Minibinder design against a Pseudonocardia heavy-metal-associated domain

A glutamate stood out at this site, a negative charge on one of the target's helices at the edge of a patch of valines. The target was a heavy-metal-associated domain-containing protein from Pseudonocardia, and the binder was a 70-residue minibinder. Structures and the effects of replacements were all inferred from computational predictions, and none was measured.

Target sequence: MRTMESRPAFGIVRTELAVVGMNCTSCARHVETALVTLGDVTADVDIVSATAAVTHPATLPVADLVAAIEDAGYVVVGEGAGALGAALPEAG

Starting binder sequence: KNNKAKNGKYKYIVVYLYFVENGEEEERAVLLGAPKPNTDEYLDYVVDRAYRIYKEKYPGLYYVEAEFIR

Modelled complex:
Amino acid sequence: MRTMESRPAFGIVRTELAVVGMNCTSCARHVETALVTLGDVTADVDIVSATAAVTHPATLPVADLVAAIEDAGYVVVGEGAGALGAALPEAG
Amino acid sequence: KNNKAKNGKYKYIVVYLYFVENGEEEERAVLLGAPKPNTDEYLDYVVDRAYRIYKEKYPGLYYVEAEFIR
């Protein structure tokens, strides 16, 4: 059954995503459900910090995590403006 | 083709951090917003900066990789 694999199965990734629009406990549950439905995913969604901490196999792209959250009606943002992205000037 | 780069089509950059902590290999991903043109040169810059920043936080950091995603 493992004739088509792009990455070793041993890779487990921990991805942290900032999620906007979660303002109640049921919102966190909706996000968790959307993520878990992808298969082989565990998610810990924290409304207070507005984050989803996702543990998933490396074969599941981060883009799929983002799409699942957005499809559920929430917004994923890149790491905050004062983090790595804001400190990286444009080349050239 | 680099002009079909649809470089403006990617909204995010995923940075992958590979490090050893407490004797175990760890893989972590961090999501950034992707700026205007989505160029490979910018990804190289992101990797270099991410390595320097995260090496302080994770002394066992041994590899960093980045890619654009939609």

That glutamate, Glu70, met the binder's first strand, as did the target's Val62, Val66 and Val76. The binder's second strand made backbone hydrogen bonds to target Arg14 and Glu79, and its helix lay against target Leu84 and Leu88. Each mutant was compared with the parent sequence, meaning the best design up to that point.

The first mutant was Y12Q. Binder Tyr12 had rested on target Val66, Val76 and Val77 and hydrogen-bonded to Glu70 and the Val76 backbone. Our calculations indicated that Y12Q disfavored complex formation, and it was dropped. Glutamine kept only the backbone bond, so the lost ring packing and Glu70 bond probably accounted for the decline.

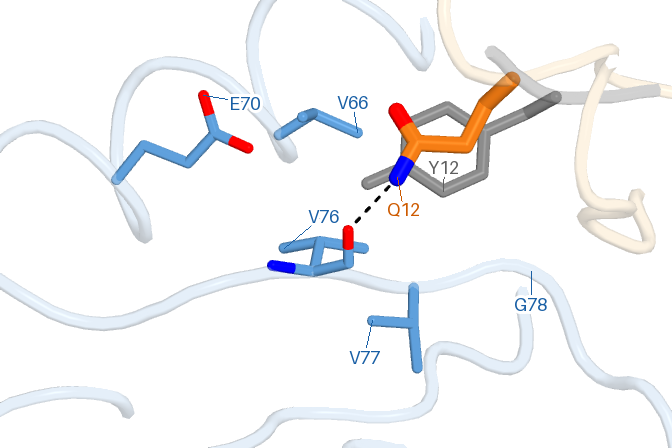
Y12Q, with the old side chain in gray, the new one in orange, and target Val66, Glu70, Val76 and Val77 in blue. Here and below, any dashes link polar atoms that lie close in one sampled model; the description keeps to bonds found in a majority of the models.

E27Y/E41D changed two glutamates. Binder Glu27 had formed a salt bridge with target Arg7, touched Val13 and paired with the Arg14 backbone, while Glu41, on the helix, had no lasting contact. With both replacements present, the binder's hold was predicted to stay about the same, and the parent was kept. Tyr27 gave up the salt bridge but lay against target Pro8, Gly11 and Val13, perhaps an even trade. Asp41 stayed clear of the target.

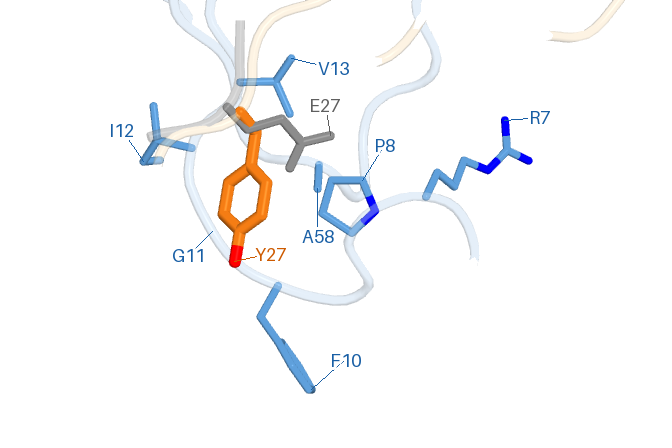
E27Y among target Arg7, Pro8, Gly11 and Val13.

E41N/Y42E fell in the binder's helix, where Glu41 was free of the target and Tyr42 only grazed its Leu88. The mutant was predicted to show parity in affinity with the parent and was not adopted. Neither new residue made a steady contact, suggesting that little had been at stake.

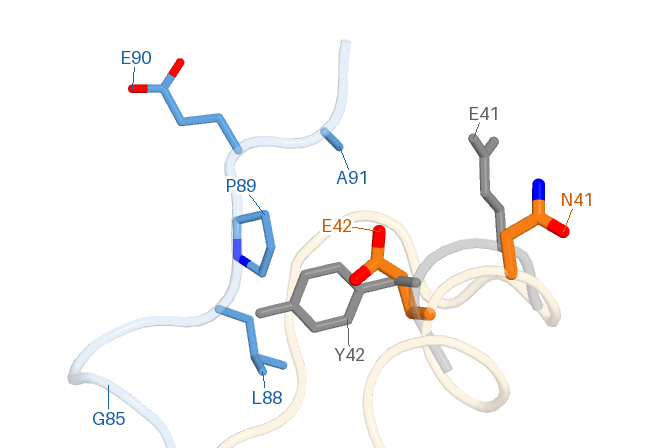
E41N/Y42E near target Leu88, Pro89 and Glu90.

R49Y replaced a helix arginine that had hydrogen-bonded to the backbone of target Ala87 and leaned on Leu88. Predicted affinity came out flat, leaving the parent in place. The tyrosine settled against target Leu84 and Pro89, apparently swapping one set of contacts for another of similar worth.

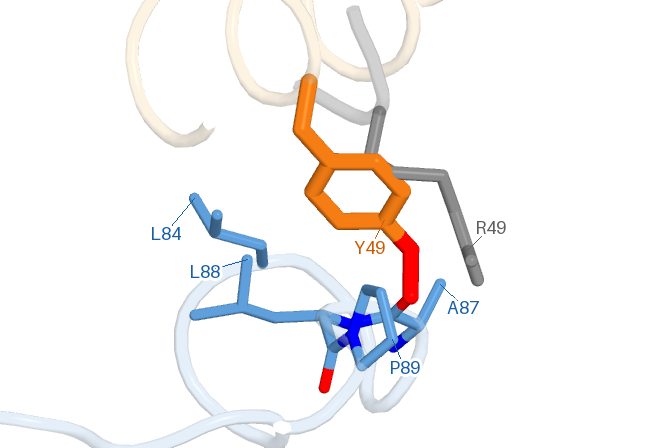
R49Y with target Leu84, Ala87, Leu88 and Pro89.

Y42W/R49V again removed the binder arginine that reached target Ala87 and Leu88, and enlarged the ring that brushed Leu88. For this pair, computed binding was steady, and neither replacement was kept. Trp42 met target Pro89, Val49 met Leu84, and binder Tyr45 picked up the bond to the Ala87 backbone. The target's tail seemed to accept several arrangements equally well.

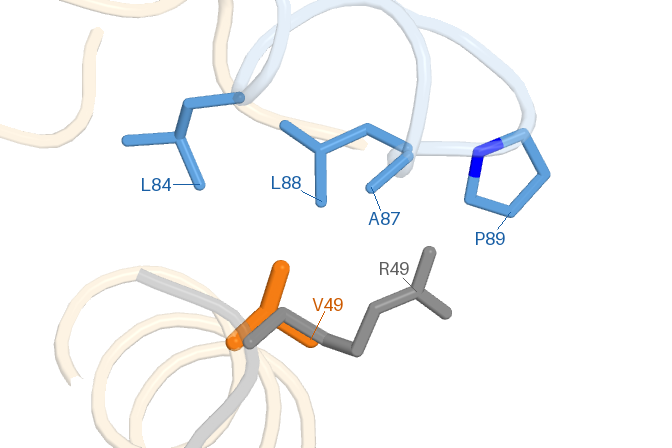
R49V near target Leu84, Ala87, Leu88 and Pro89.

K11R altered the first-strand lysine that formed a salt bridge with target Glu70. Judged against the parent, its predicted hold was firmer, and it became the new parent sequence. Arginine kept the salt bridge, while binder Tyr12 lost its own bond to Glu70. A guanidinium group can engage both oxygens of a carboxylate, which may have made it the better partner.

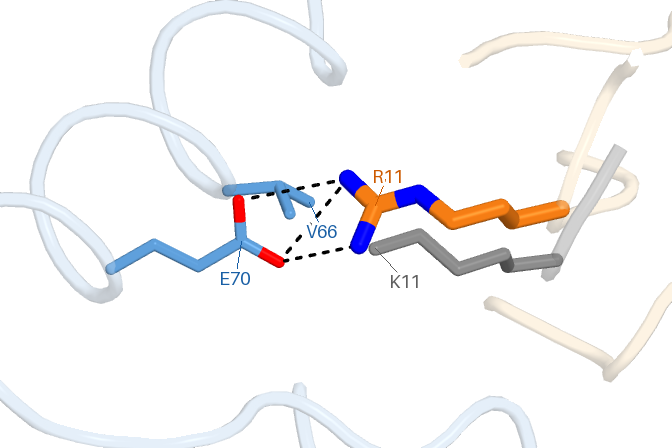
K11R beside target Val66 and Glu70.

E27I returned to the second strand, where binder Glu27 now touched target Val13 and paired with the Arg14 backbone, without its earlier salt bridge. Our calculations indicated that E27I favored complex formation, and it was carried forward. Isoleucine kept those contacts and added target Pro8, which binder Tyr16 also reached. Tyrosine at 27 had touched Pro8 without a gain, so the advantage probably lay in isoleucine's compact, beta-branched shape, which suits both a strand and a small nonpolar patch.

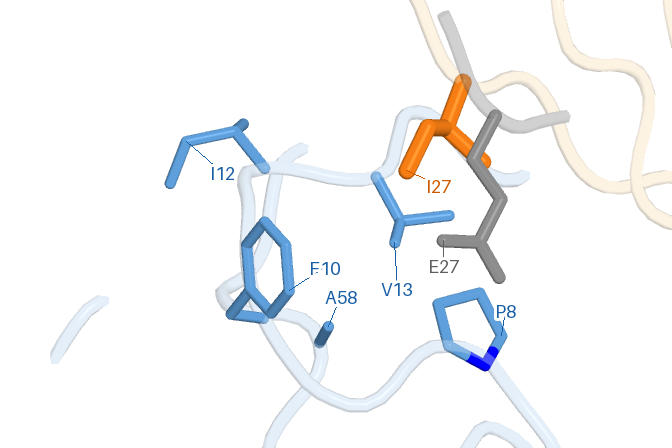
E27I with target Pro8, Phe10, Ile12 and Val13.

N3P lay in the binder's N-terminal loop, where Asn3 had no persistent contact. With the proline present, the hold on the target was expected to be much as before, and the parent stayed. Pro3 made no contact either, so stiffening this loop apparently mattered little.

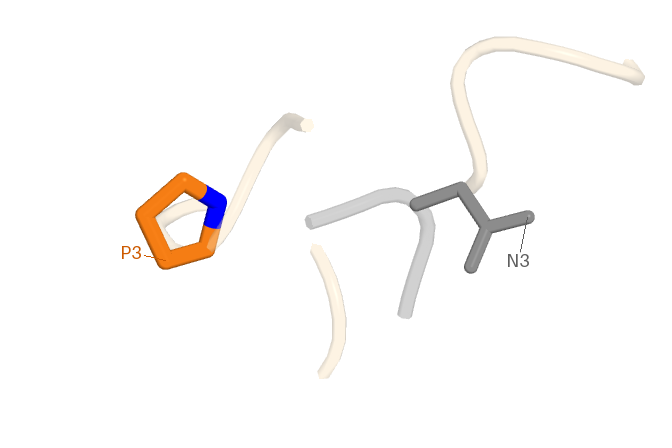
N3P, shown by laying the old binder onto the new pose, with no target residue close enough to draw.

R49M replaced an arginine that by now only skimmed target Leu88. After the replacement, modelled affinity was level with the parent's, and the mutant was set aside. Methionine lay on Leu88, and binder Ala50 and Ile53 gained contacts with target Leu84 and Ala83. As with tyrosine and valine here, new nonpolar contacts brought no clear benefit.

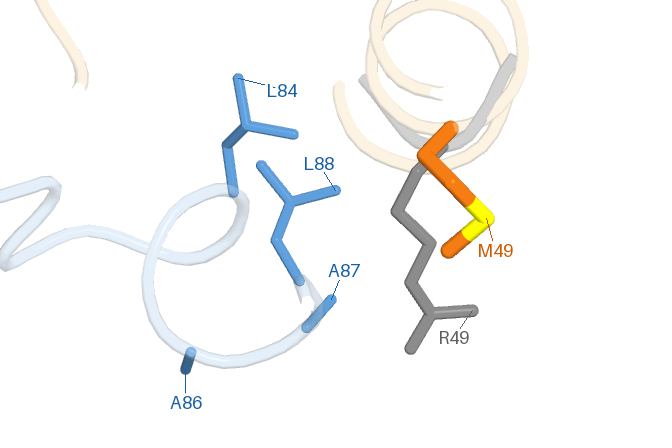
R49M near target Leu84, Ala86, Ala87 and Leu88.

L32K put a charge on the second strand, where binder Leu32 had sat against target Glu79 and Leu84. Predicted affinity went down, and leucine was retained. The lysine formed no salt bridge with Glu79 and left both partners for target Leu88. The position probably needed a nonpolar group against Leu84, despite the acid nearby.

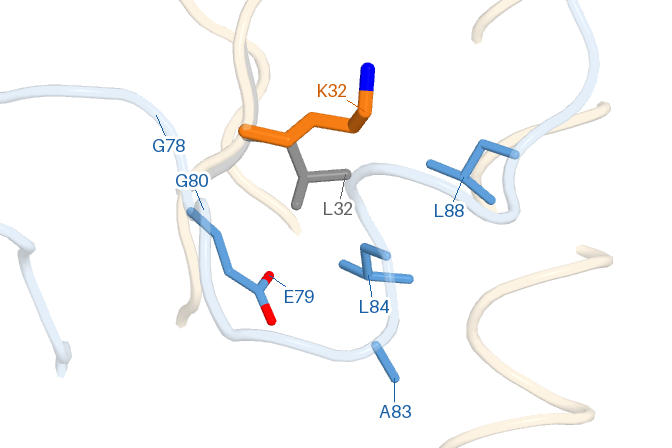
L32K among target Glu79, Ala83, Leu84 and Leu88.

A29V enlarged a binder alanine that touched target Thr15 and made backbone bonds to Arg14 and Glu16. For A29V, predicted binding was lower, and it was rejected. Valine added contacts with target Val13 and Val62, but the binder shifted, losing the Glu16 bond and the hold of its Tyr16 and Ile27 on target Pro8. The extra bulk seemed to wedge the paired strands out of position.

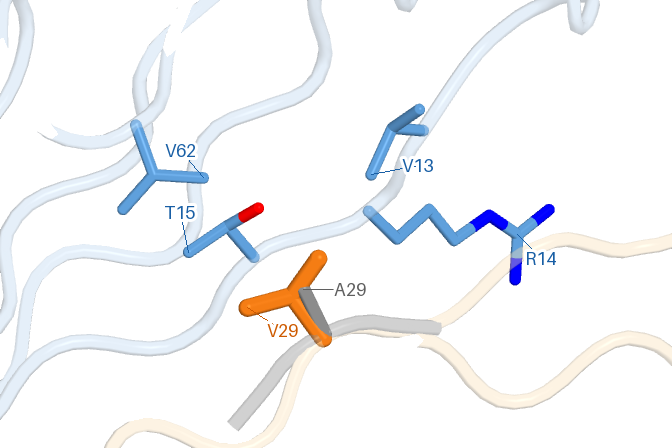
A29V with target Val13, Arg14, Thr15 and Val62.

L32F/I53V changed two binder residues that shared target Leu84. Leu32 also touched target Glu79, and Ile53, on the helix, also touched Ala86. Against the parent, the modelled hold was firmer, and both replacements entered the parent sequence. Phe32 kept both partners, Val53 kept Leu84 alone, and binder Arg49 gained a bond to the Leu84 backbone. A larger ring and a smaller neighbor may have fitted better around that leucine, but neither replacement was tested alone.

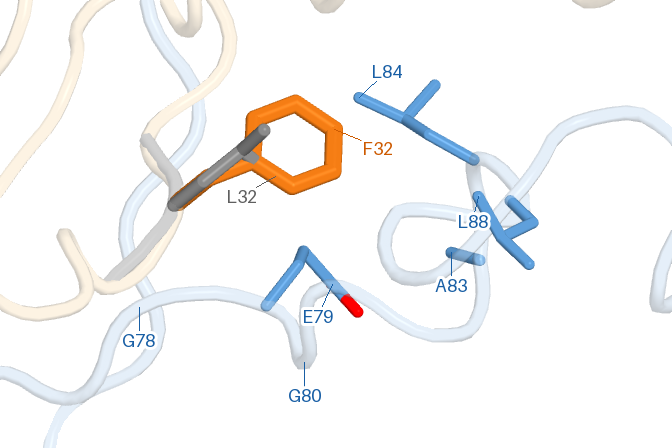
L32F among target Gly78, Glu79, Ala83 and Leu84.

F32Y added a hydroxyl to the binder ring lying on target Glu79 and Leu84. Our calculations indicated that it disfavored complex formation, so phenylalanine stayed. Tyrosine touched the same residues, and the contacts did not explain the loss. One possibility was the cost of partly burying a hydroxyl with no partner.

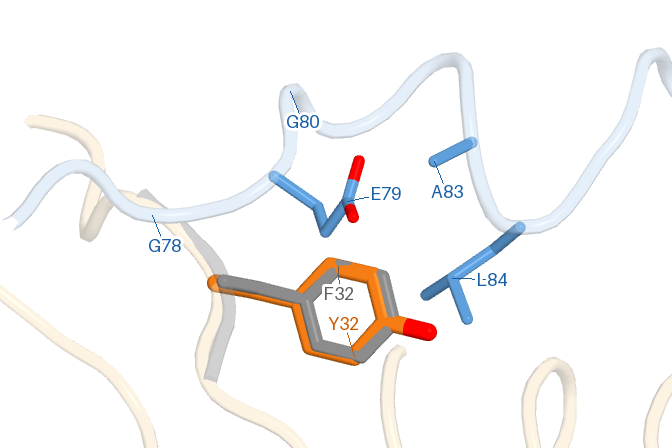
F32Y beside target Glu79, Gly80, Ala83 and Leu84.

D44Y/Y45A altered adjacent helix residues of the binder. Asp44 had hydrogen-bonded to target Thr3, and Tyr45 had rested on Ala86. With both present, the hold was predicted to remain about level, and the parent was unchanged. Tyr44 met target Met4 and Ala45 hardly reached Leu88, while binder Tyr42 took up contacts with Leu88 and Pro89. Gains and losses at the target's two ends may have cancelled.

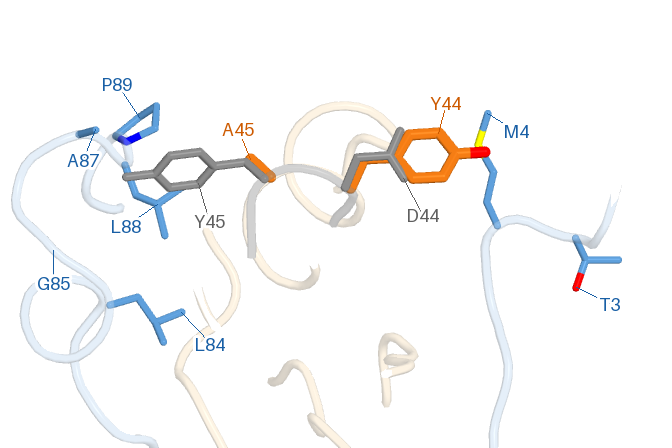
D44Y/Y45A near target Thr3, Met4, Leu88 and Pro89.

I27L moved the branch point of a binder side chain that covered target Pro8 and Val13. After I27L, the binder was predicted to lose affinity relative to the parent, and isoleucine was kept. Leucine retained Val13 and the backbone bond to target Arg14 but missed Pro8. The binder moved, and its Tyr16 came away from target Arg7, Pro8 and Val62. Shape thus seemed to count for more than hydrophobicity alone.

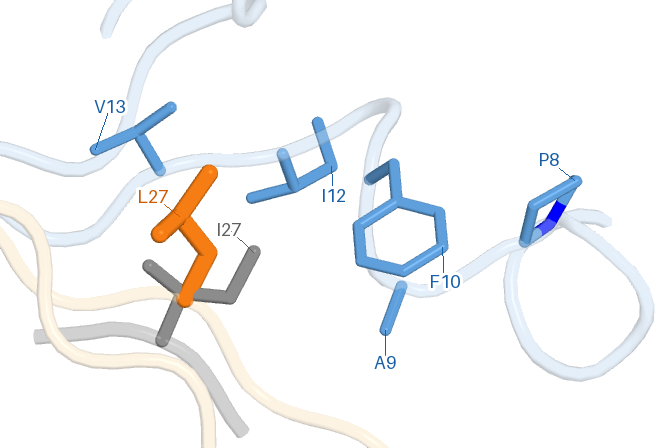
I27L with target Pro8, Phe10, Ile12 and Val13.

Y18I removed a first-strand ring that lay on target Pro8. Computed affinity fell, and the replacement was discarded. Isoleucine made no stable contact, and binder Tyr51 and Glu65 lost touch with target Met1 and Arg7. Aromatic rings stack well on proline, and the shorter side chain probably could not span the gap.

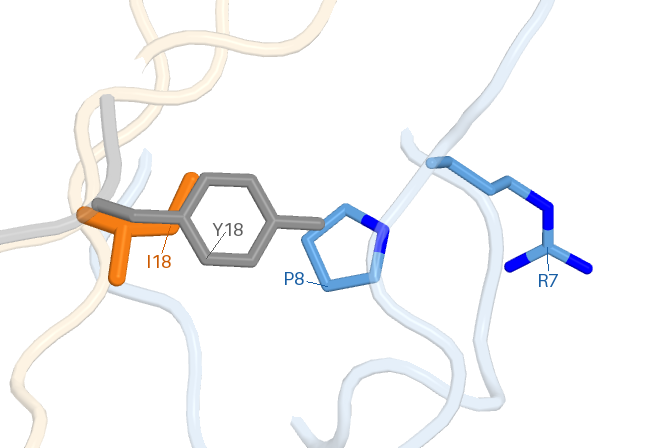
Y18I near target Arg7 and Pro8.

E67Y replaced a third-strand glutamate that leaned on target Arg7. For E67Y, predicted binding was steady, and the parent stood. The tyrosine spread across target Arg2, Thr3, Met4 and Arg7, but the binder repositioned, and its Tyr18, Leu31 and Tyr51 lost target Pro8, Gly78 and Met1, respectively. Those losses plausibly offset the new surface.

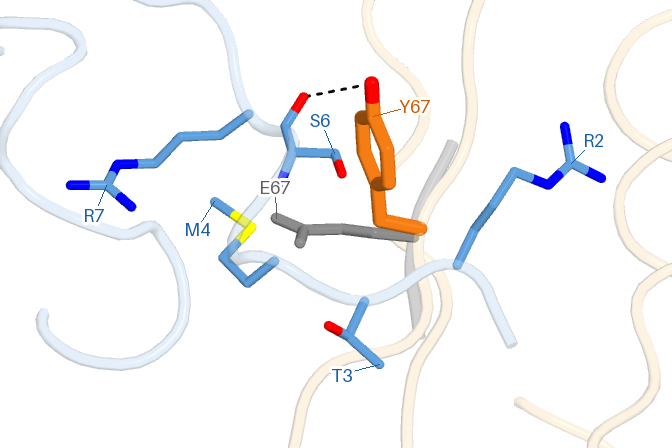
E67Y among target Arg2, Thr3, Met4 and Arg7.

Y12F took the hydroxyl from binder Tyr12, which now touched target Val76 and Gly78 and hydrogen-bonded to the Val76 backbone. Compared with the parent, the predicted hold was looser, and tyrosine remained. Phenylalanine kept the packing and added target Val77 but could not make the bond. Since glutamine had kept the bond without the packing and also fared worse, the position appeared to need both.

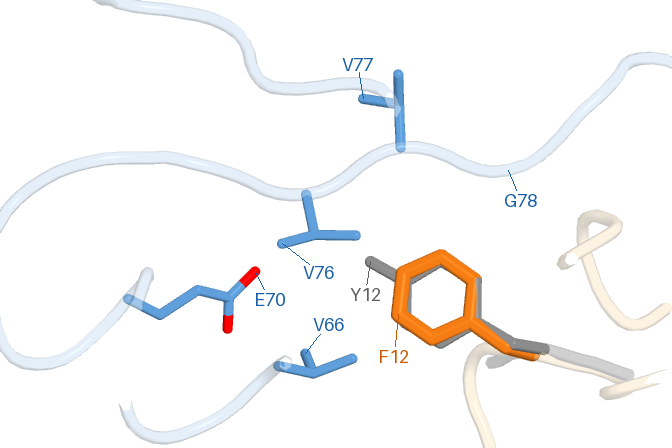
Y12F with target Glu70, Val76, Val77 and Gly78.

K1A changed the binder's first residue, which had no regular contact with the target. Our calculations indicated that it was neutral toward complex formation, and it was not kept. Alanine also made no contact, as might be expected at a free chain end.

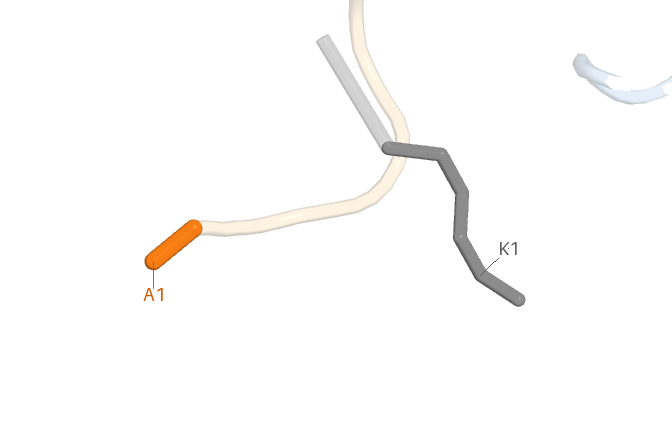
K1A, shown by laying the old binder onto the new pose, with no target residue near enough to draw.

The best design overall carried K11R/E27I/L32F/I53V. It was predicted to bind far better than the starting design, and its interface was modelled with confidence.

Final binder sequence: KNNKAKNGKYRYIVVYLYFVENGEEEIRAVLFGAPKPNTDEYLDYVVDRAYRVYKEKYPGLYYVEAEFIR

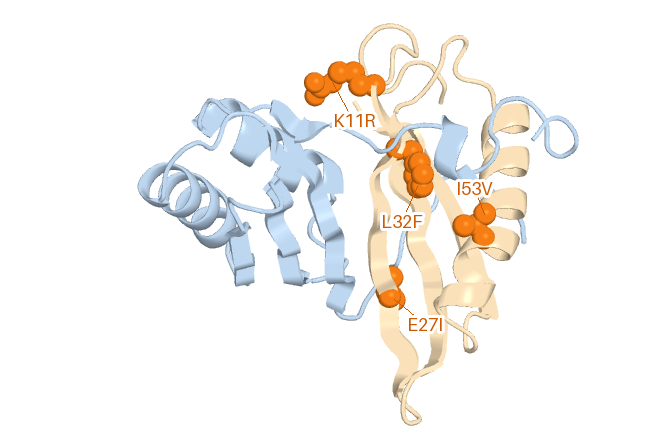
The whole final complex, with the target in pale blue, the binder in pale orange and the side chains that differ from the start as orange spheres.

The predictions favored a binder whose second strand paired with the backbone of target Arg14, Glu16 and Glu79, with a small residue, alanine, at binder position 29. On the first strand they favored arginine at 11 for target Glu70, and tyrosine at 12 to supply both packing and a hydrogen bond at target Val76. Target Pro8 and Val13 were best served by isoleucine at binder 27, with the rings of binder Tyr16 and Tyr18 also on the proline. Around target Leu84, the preferred combination was phenylalanine at 32 with valine at 53. Binder Val14, Tyr16 and Ile69 covered target Val62 and Leu31 covered target Leu17, though these were never varied.

The predictions argued against added bulk at binder 29, lysine or tyrosine at 32, leucine at 27, and giving up the ring at 18 or either the ring or the hydroxyl at 12. The replacements tried at binder positions 1, 3, 41, 42, 44, 45, 49 and 67 made little predicted difference, so extra contacts with the target's chain ends seemed worth less than a close fit along the binder's first two strands.